# Fitting a nanobody to a DUF86 protein

How does a binder grip a helical surface where greasy side chains lie among charged and polar ones? It must cover the former without taking the latter from water and leaving them unpartnered. Our target, a DUF86 domain-containing protein from Pseudorhizobium, poses this problem to a nanobody. Every structure and binding verdict here comes from computation, not experiment.

Target: MNDRLQLYLEQMEKAAREACEFTHGRDYEAFINDTRTQKAVGMTLIILGEGVTRLERDYPAVVRDHPEIEWQQIIGMRDRAARGYLTLDMNIIWETVQSSIPDLLDRLQTLRHWRRQGE

Starting nanobody: EVQLVESGGGLVQAGDSLRLSCTASGRTISTKPVAWFRQAPGKEREFVSVIHQSHGSTDYADSVRGRFSISADSAKNTVYLQMNSLKPEDTAVYYCAVPGPFRTGPPNSEERYGHWGQGTQVTVSS

Modelled complex:
Amino acid sequence: MNDRLQLYLEQMEKAAREACEFTHGRDYEAFINDTRTQKAVGMTLIILGEGVTRLERDYPAVVRDHPEIEWQQIIGMRDRAARGYLTLDMNIIWETVQSSIPDLLDRLQTLRHWRRQGE
Amino acid sequence: EVQLVESGGGLVQAGDSLRLSCTASGRTISTKPVAWFRQAPGKEREFVSVIHQSHGSTDYADSVRGRFSISADSAKNTVYLQMNSLKPEDTAVYYCAVPGPFRTGPPNSEERYGHWGQGTQVTVSS
């Protein structure tokens, strides 16, 4: 049983789902003019990247075995969000939520199912 | 998983027009930016144009601004590059690309893009 691995993956999945929920029903113009939502989404990306850092530290084989997820890019986006760089690049944040996050959710759900079965 | 295929290249005379197509399969690209890059023999690949499909904005390299126009047809999962007033210096292999997941590089930088087509040759003779 790998309950800690499952918890890490669940926390990452929750953060990714929150990014989608916070932007649900908004178009690009609404998002770019909504500083509160921008900051909330930025926090979800920071949480997601911290999840990857913990996963890489405690379960490096999981990271190595699943290169279909661009783990280092997720950490890099967290670093940019934490240092304030993303306030200049809200286009990138919007595009990340519209495409990268849904794709990651699908891959995380597959990864959790695979690892629960004792892979 | 996304596959990009460019088409529409060929041999033309200076002053002619061509329209390139970039069609995606496997996944929709209708929420992703799509960029065109080009590479002449012996040179580094350079940015040509980008369309941000999520909100409709476009940008162009200075060398093509006013001559090239980028557009999208999301129903066909296709992006077009209309190239007018072609010059011999436009001769290159043209590639379309979409960002890799979570990449934060500028839209005119190769490092932003993780999925590339095979390229289509454009040759402009004098």
């Amino acid at each position: 049983m790998n309950d800690r691995l499952q918890l890490y993956l669940e926390q990452m999945e929750k953060a990714a789902r929150e990014a989608c929920e916070f932007t649900h029903g908004r178009d690009y113009e609404a998002f770019i003019n909504d500083t509160r939502t921008q900051k909330a989404v930025g926090m979800t990306l920071i949480i997601l990247g911290e999840g990857v850092t913990r996963l890489e530290r405690d379960y490096p084989a999981v990271v190595r075995d699943h290169p279909e997820i661009e783990w280092q890019q997720i950490i890099g986006m967290r670093d940019r969000a934490a240092r304030g760089y993303l306030t200049l690049d809200m286009n990138i944040i919007w595009e990340t939520v519209q495409s990268s996050i849904p794709d990651l959710l699908d891959r995380l759900q597959t990864l959790r199912h695979w690892r629960r079965q004792g892979e | 998983e996304v596959q990009l295929v460019e088409s529409g290249g060929g041999l033309v005379q200076a002053g002619d027009s061509l329209r390139l197509s970039c069609t995606a399969s496997g996944r929709t690209i209708s929420t992703k930016p799509v960029a065109w890059f080009r590479q002449a023999p012996g040179k580094e690949r350079e940015f040509v144009s980008v369309i941000h499909q999520s909100h409709g904005s476009t940008d162009y390299a200075d060398s093509v601004r006013g001559r090239f126009s980028i557009s999208a047809d999301s129903a066909k999962n296709t992006v077009y590059l209309q190239m007018n007033s072609l010059k011999p210096e436009d001769t290159a292999v043209y590639y379309c690309a979409v960002p890799g997941p979570f990449r934060t590089g500028p839209p005119n930088s190769e490092e932003r893009y993780g999925h590339w087509g095979q390229g289509t040759q454009v040759t402009v003779s004098s």

Residues are numbered sequentially along each chain, not by an antibody scheme. Each mutant is built on and compared with the parent, the best design so far. Substitutions are always in the binder.

## Thr31 to Tyr and Phe102 to Tyr

Problem. Thr31, in CDR1, grazes target Gln98 and Ser99. Phe102, in CDR3, nestles among target Leu48, Gln73, Ile74, Met77, Thr96, Ser100, Ile101 and Leu104, its backbone hydrogen-bonded to Ser100. With both changed to Tyr, is the binder predicted to attach better?

Solution. No, far less well. No reliable pose emerges, and we cannot assign the loss to either substitution from this mutant alone.

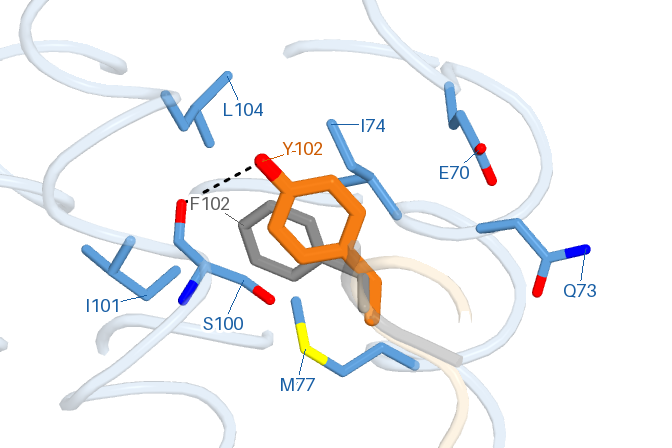
Phe102 to Tyr near target Ile74, Met77 and Leu104, with the old side chain gray, the new one orange and target residues blue. Throughout, dashed lines are the polar contacts of just the one model drawn; the description keeps to bonds found in a majority of the models.

## His52 to Tyr

Problem. His52, in CDR2, hydrogen-bonds to target Glu95. Is His52 to Tyr neutral for predicted binding?

Solution. No, it is beneficial. Tyr52 gives up that bond and rests against target Asn91, while binder His55 gains a hydrogen bond to Asn91. The broader ring probably covers this polar patch better and helps position its neighbour. This mutant becomes the parent.

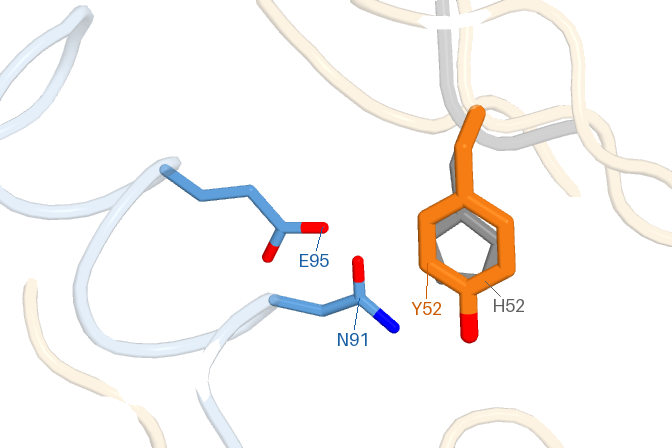
His52 to Tyr, with target Asn91 and Glu95.

## Phe102 to Tyr

Problem. Phe102 occupies a largely hydrophobic pocket around target Ile74, Met77, Ile101 and Leu104. Does Phe102 to Tyr, by itself, reduce the predicted hold?

Solution. Yes, greatly, and the model finds no dependable pose. Only a hydroxyl has been added, so the pocket presumably lacks either room or a partner for it. This substitution could also account for the earlier double mutant, leaving the effect of Tyr31 unknown.

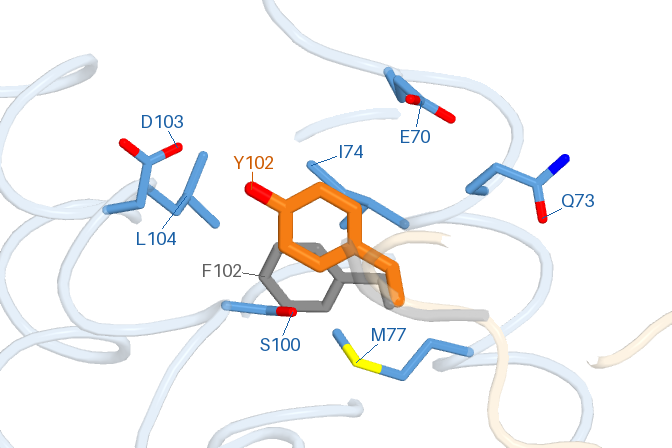
Phe102 to Tyr, with target Gln73, Ile74, Met77 and Leu104.

## Tyr52 to Ser

Problem. The parent's Tyr52 lies against target Asn91. Is predicted binding lower or higher after Tyr52 to Ser?

Solution. Lower. Ser52 only brushes target Glu95, and binder His55 loses its hydrogen bond to Asn91. Serine keeps a hydroxyl but seems too short to replace the ring's packing.

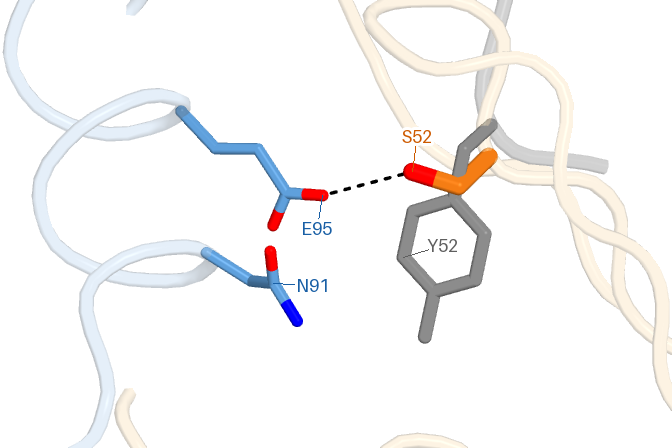
Tyr52 to Ser, with target Asn91 and Glu95.

## His55 to Val

Problem. His55, in CDR2, touches target Tyr28 and hydrogen-bonds to Asn91. Could His55 to Val boost predicted affinity?

Solution. No, it likely reduces it. Val55 still meets Tyr28, but its hydrocarbon side chain cannot bond to Asn91, a plausible cause of the decline. Elsewhere, binder Pro99 settles against target Glu95, and binder Lys32 loses a hydrogen bond to target Ser99.

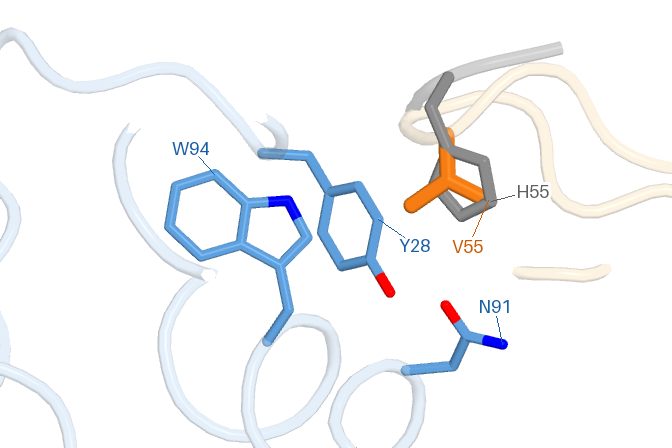
His55 to Val, with target Tyr28, Asn91 and Trp94.

## Tyr52 to Asp

Problem. Tyr52 covers target Asn91, near Glu95. With Tyr52 to Asp, would the modelled complex be more or less stable?

Solution. Much less stable, with no trustworthy pose. Aspartate removes the ring and brings a negative charge toward an acidic target residue; both may contribute.

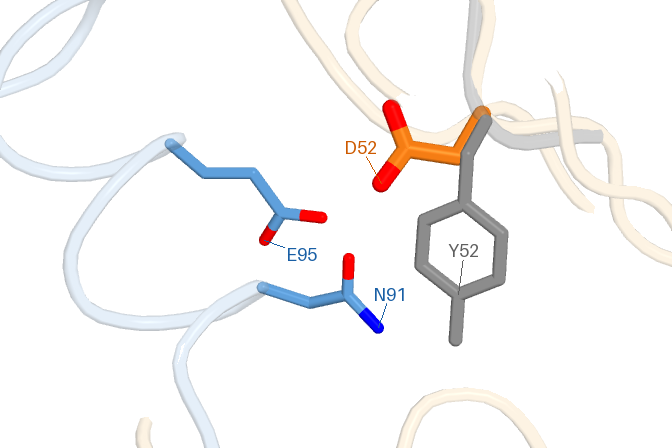
Tyr52 to Asp, laid onto the parent's pose, with target Asn91 and Glu95.

## Tyr52 to Asn and Phe102 to Ile

Problem. Tyr52 leans on target Asn91, and Phe102 fills the pocket by Ile74 and Met77. After Tyr52 to Asn and Phe102 to Ile, should we expect the binder to attach better?

Solution. No, far less well, and its placement becomes uncertain. Two aromatic rings disappear together, so we cannot divide the blame.

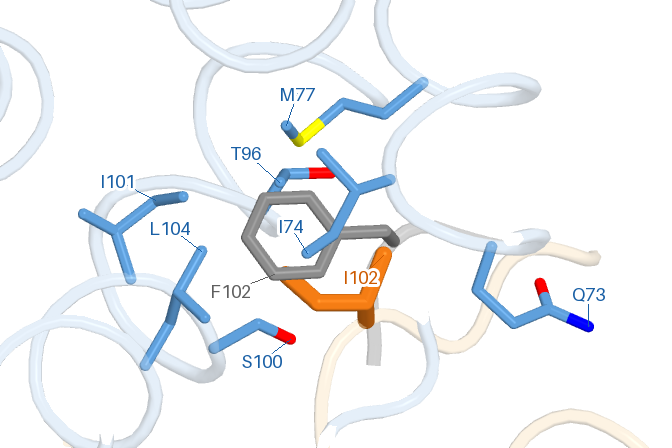
Phe102 to Ile, with target Ile74, Met77, Ile101 and Leu104.

## Gly105 to Ile

Problem. Gly105, in CDR3, makes only glancing contact with target Ile92. Is Gly105 to Ile a neutral change in the prediction?

Solution. No, it helps. Ile105 packs against target Arg80, probably exploiting the hydrocarbon stretch that arginine carries beneath its charge. The gain comes even though binder Thr104 stops packing on Arg80, Phe102 leaves target Leu48, and binder Arg27 loses its salt bridge to target Asp103. We carry Ile105 forward.

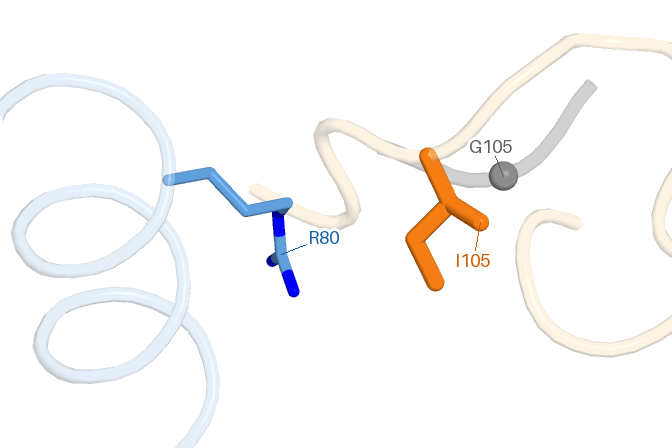
Gly105 to Ile, with target Arg80.

## His55 to Arg and Phe102 to Ile

Problem. His55 now contacts target Tyr28 and Trp94 while bonding to Asn91, and Phe102 remains in its pocket. Do His55 to Arg and Phe102 to Ile reduce the predicted hold?

Solution. Yes, severely; no convincing pose is found. A branched isoleucine may fill the pocket poorly, or a long, charged arginine may disrupt the CDR2 contacts. Neither is tested alone.

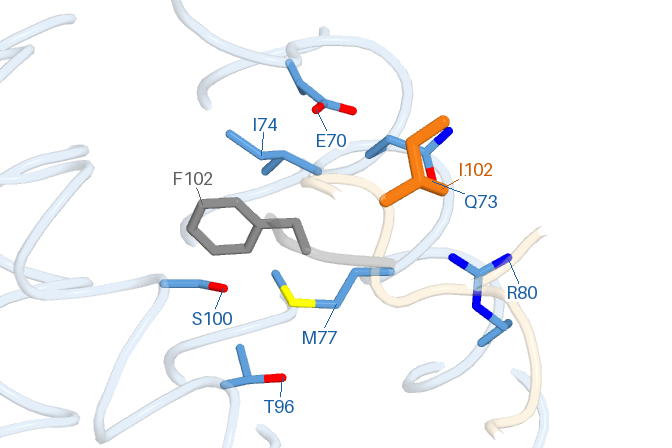
Phe102 to Ile, laid onto the parent's pose, with target Gln73, Ile74, Met77 and Thr96.

## Ser54 to Asp

Problem. Ser54, in CDR2, just reaches target Trp94. Is computed binding lower or higher after Ser54 to Asp?

Solution. Neither; it is essentially the same. Asp54 gains a hydrogen bond to Trp94, but the cost of drawing a carboxylate partly out of water may cancel the benefit. The parent keeps Ser54.

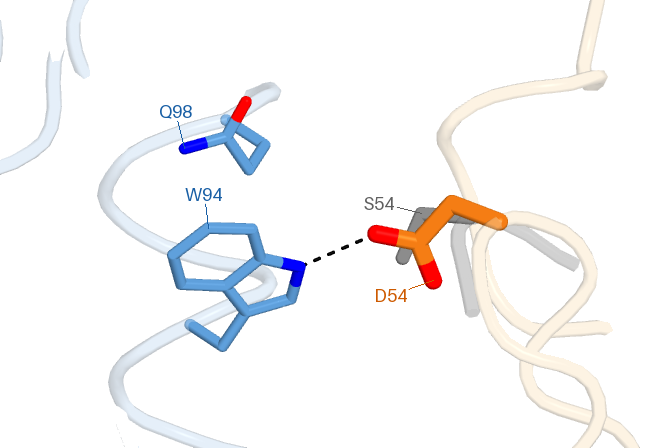
Ser54 to Asp, with target Trp94 and Gln98.

## His55 to Tyr

Problem. His55 sits against target Tyr28 and Trp94 and bonds to Asn91. Could His55 to Tyr boost predicted affinity?

Solution. No, it likely reduces it sharply. Tyr55 keeps all these contacts, but binder Tyr52 no longer packs on Asn91. Perhaps the larger ring crowds its neighbour, although the contacts hardly explain so large a drop.

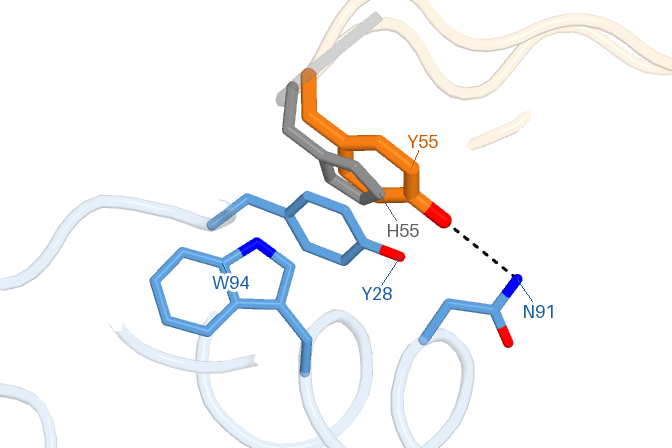
His55 to Tyr, with target Tyr28, Asn91 and Trp94.

## Tyr52 to Asn

Problem. Tyr52 still rests on target Asn91. With Tyr52 to Asn alone, would the modelled complex be more or less stable?

Solution. Far less stable. Asn52 finds no lasting target contact, and the return of the salt bridge from binder Arg27 to target Asp103 does not compensate. Asparagine is uncharged, which suggests that losing the ring is costly even without repulsion. Ile102 is therefore not needed to explain the earlier mutant containing Asn52.

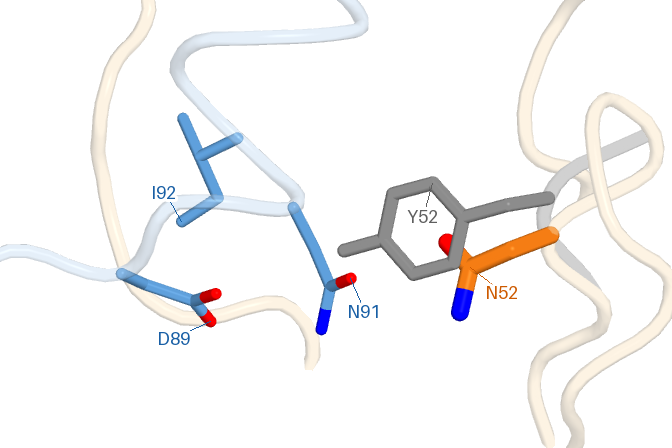
Tyr52 to Asn, with target Asp89, Asn91 and Ile92.

## Pro33 to Ala and Pro99 to Ser

Problem. Pro33, in CDR1, packs against target Glu95, while Pro99, in CDR3, has no consistent target contact. After Pro33 to Ala and Pro99 to Ser, is the binder predicted to attach better?

Solution. Yes, it attaches better. The Ala33 backbone and binder Ser99 both hydrogen-bond to Glu95. Proline lacks a backbone NH and a polar side chain, so these substitutions plausibly supply donors that the carboxylate was missing, though neither earns the credit alone. Binder Thr31 also replaces Lys32 in bonding to target Ser99, and binder Ser54 meets target Gln98. Both substitutions enter the parent.

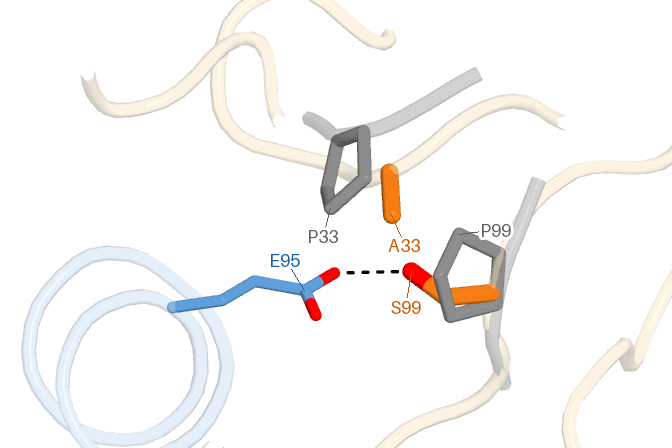
Pro33 to Ala and Pro99 to Ser, with target Glu95.

## His55 to Leu and Arg112 to Lys

Problem. His55 packs among target Tyr28, Asn91 and Trp94 and bonds to Asn91. Arg112, in CDR3, forms a salt bridge with target Glu95. Are His55 to Leu and Arg112 to Lys together neutral for predicted binding?

Solution. No, they are strongly detrimental. Lys112 keeps the salt bridge, and Leu55 keeps the packing but not the hydrogen bond. Binder Ser54 leaves target Gln98, and new contacts from binder Arg27, Lys32 and Tyr52 do not compensate. The missing bond recalls Val55, but lysine may share the blame.

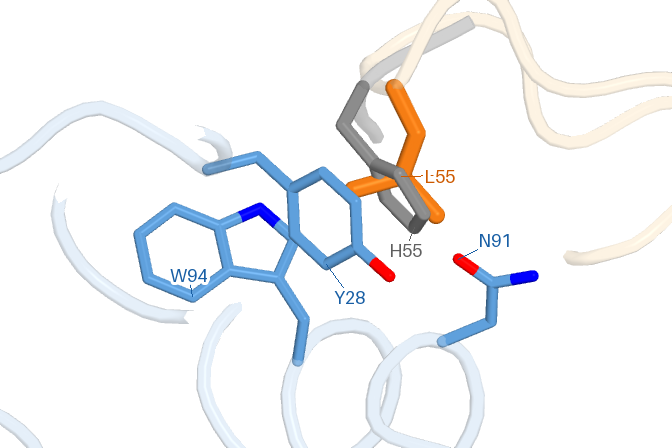
His55 to Leu, with target Tyr28, Asn91 and Trp94.

## Ser57 to Phe and Phe102 to Tyr

Problem. Ser57, in CDR2, hydrogen-bonds to target Asn91, and Phe102 lies in the hydrophobic pocket. Do Ser57 to Phe and Phe102 to Tyr reduce the predicted hold?

Solution. Yes, drastically, leaving no credible pose. Tyr102 alone did the same in an earlier parent, so we learn little about Phe57, although its side chain cannot make serine's hydrogen bond.

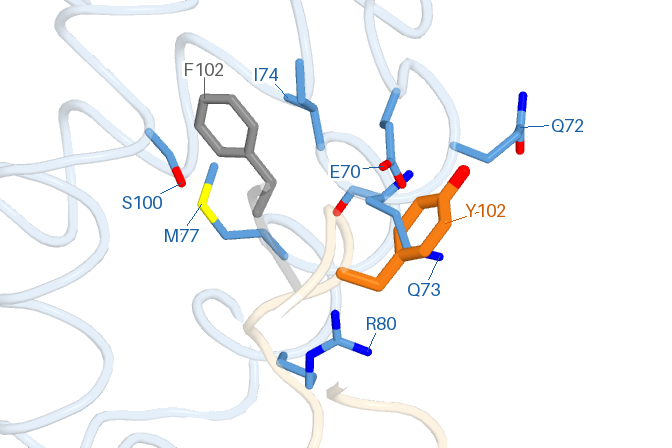
Phe102 to Tyr, laid onto the parent's pose, with target Gln73, Ile74, Met77 and Ser100.

## Tyr52 to Leu

Problem. Tyr52 packs against target Asn91, beside binder His55. Is predicted binding lower or higher after Tyr52 to Leu?

Solution. Much lower. Leu52 still touches Asn91, but His55 loses both its bond to Asn91 and its contact with target Trp94. Binder Ser54 trades target Gln98 for a backbone bond to Trp94, and binder Arg27 and Lys32 regain polar contacts. Hydrophobic bulk seems insufficient here; tyrosine's flat ring may help organize CDR2.

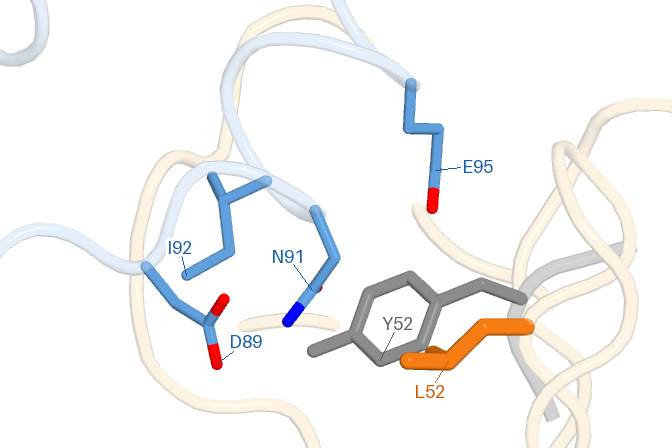
Tyr52 to Leu, with target Asp89, Asn91, Ile92 and Glu95.

## What this target wants

The best design combines Pro33 to Ala, His52 to Tyr, Pro99 to Ser and Gly105 to Ile. Its interface is confidently modelled, and its predicted binding is far better than that of the starting nanobody.

Final nanobody: EVQLVESGGGLVQAGDSLRLSCTASGRTISTKAVAWFRQAPGKEREFVSVIYQSHGSTDYADSVRGRFSISADSAKNTVYLQMNSLKPEDTAVYYCAVSGPFRTIPPNSEERYGHWGQGTQVTVSS

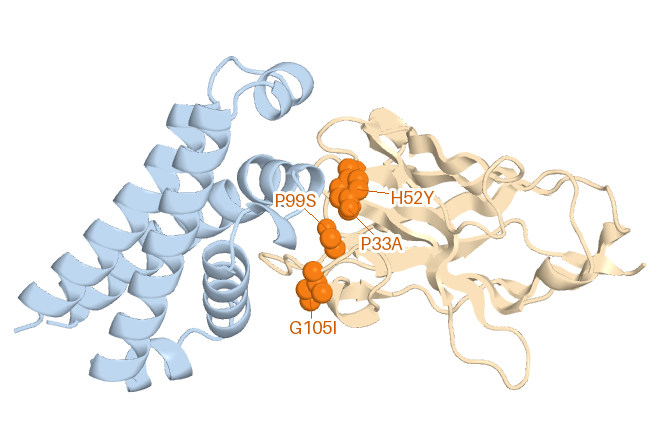
The final complex, with the target pale blue, the binder pale orange and the substituted side chains as orange spheres.

The predictions favor a plain aromatic ring, binder Phe102, in the pocket lined by target Ile74, Met77, Ile101 and Leu104. Nearby, they favor a hydrophobic Ile105 against target Arg80. Binder Arg103 pairs with target Glu70 and Thr104 bonds to Arg80, though neither is varied.

Around target Asn91, they favor the broad ring of binder Tyr52 beside His55, a compact ring that can both hydrogen-bond and pack against target Tyr28 and Trp94. Binder Ser57 adds another bond to Asn91. At target Glu95, they favor donors from the binder's Ala33 backbone and Ser99, alongside the charge of Arg112.

They disfavor a hydroxyl on the ring at binder position 102, small, acidic or aliphatic replacements at 52, and valine or tyrosine at 55. An extra hydrogen bond or salt bridge does not by itself promise better predicted binding, least of all when it comes at the expense of these contacts.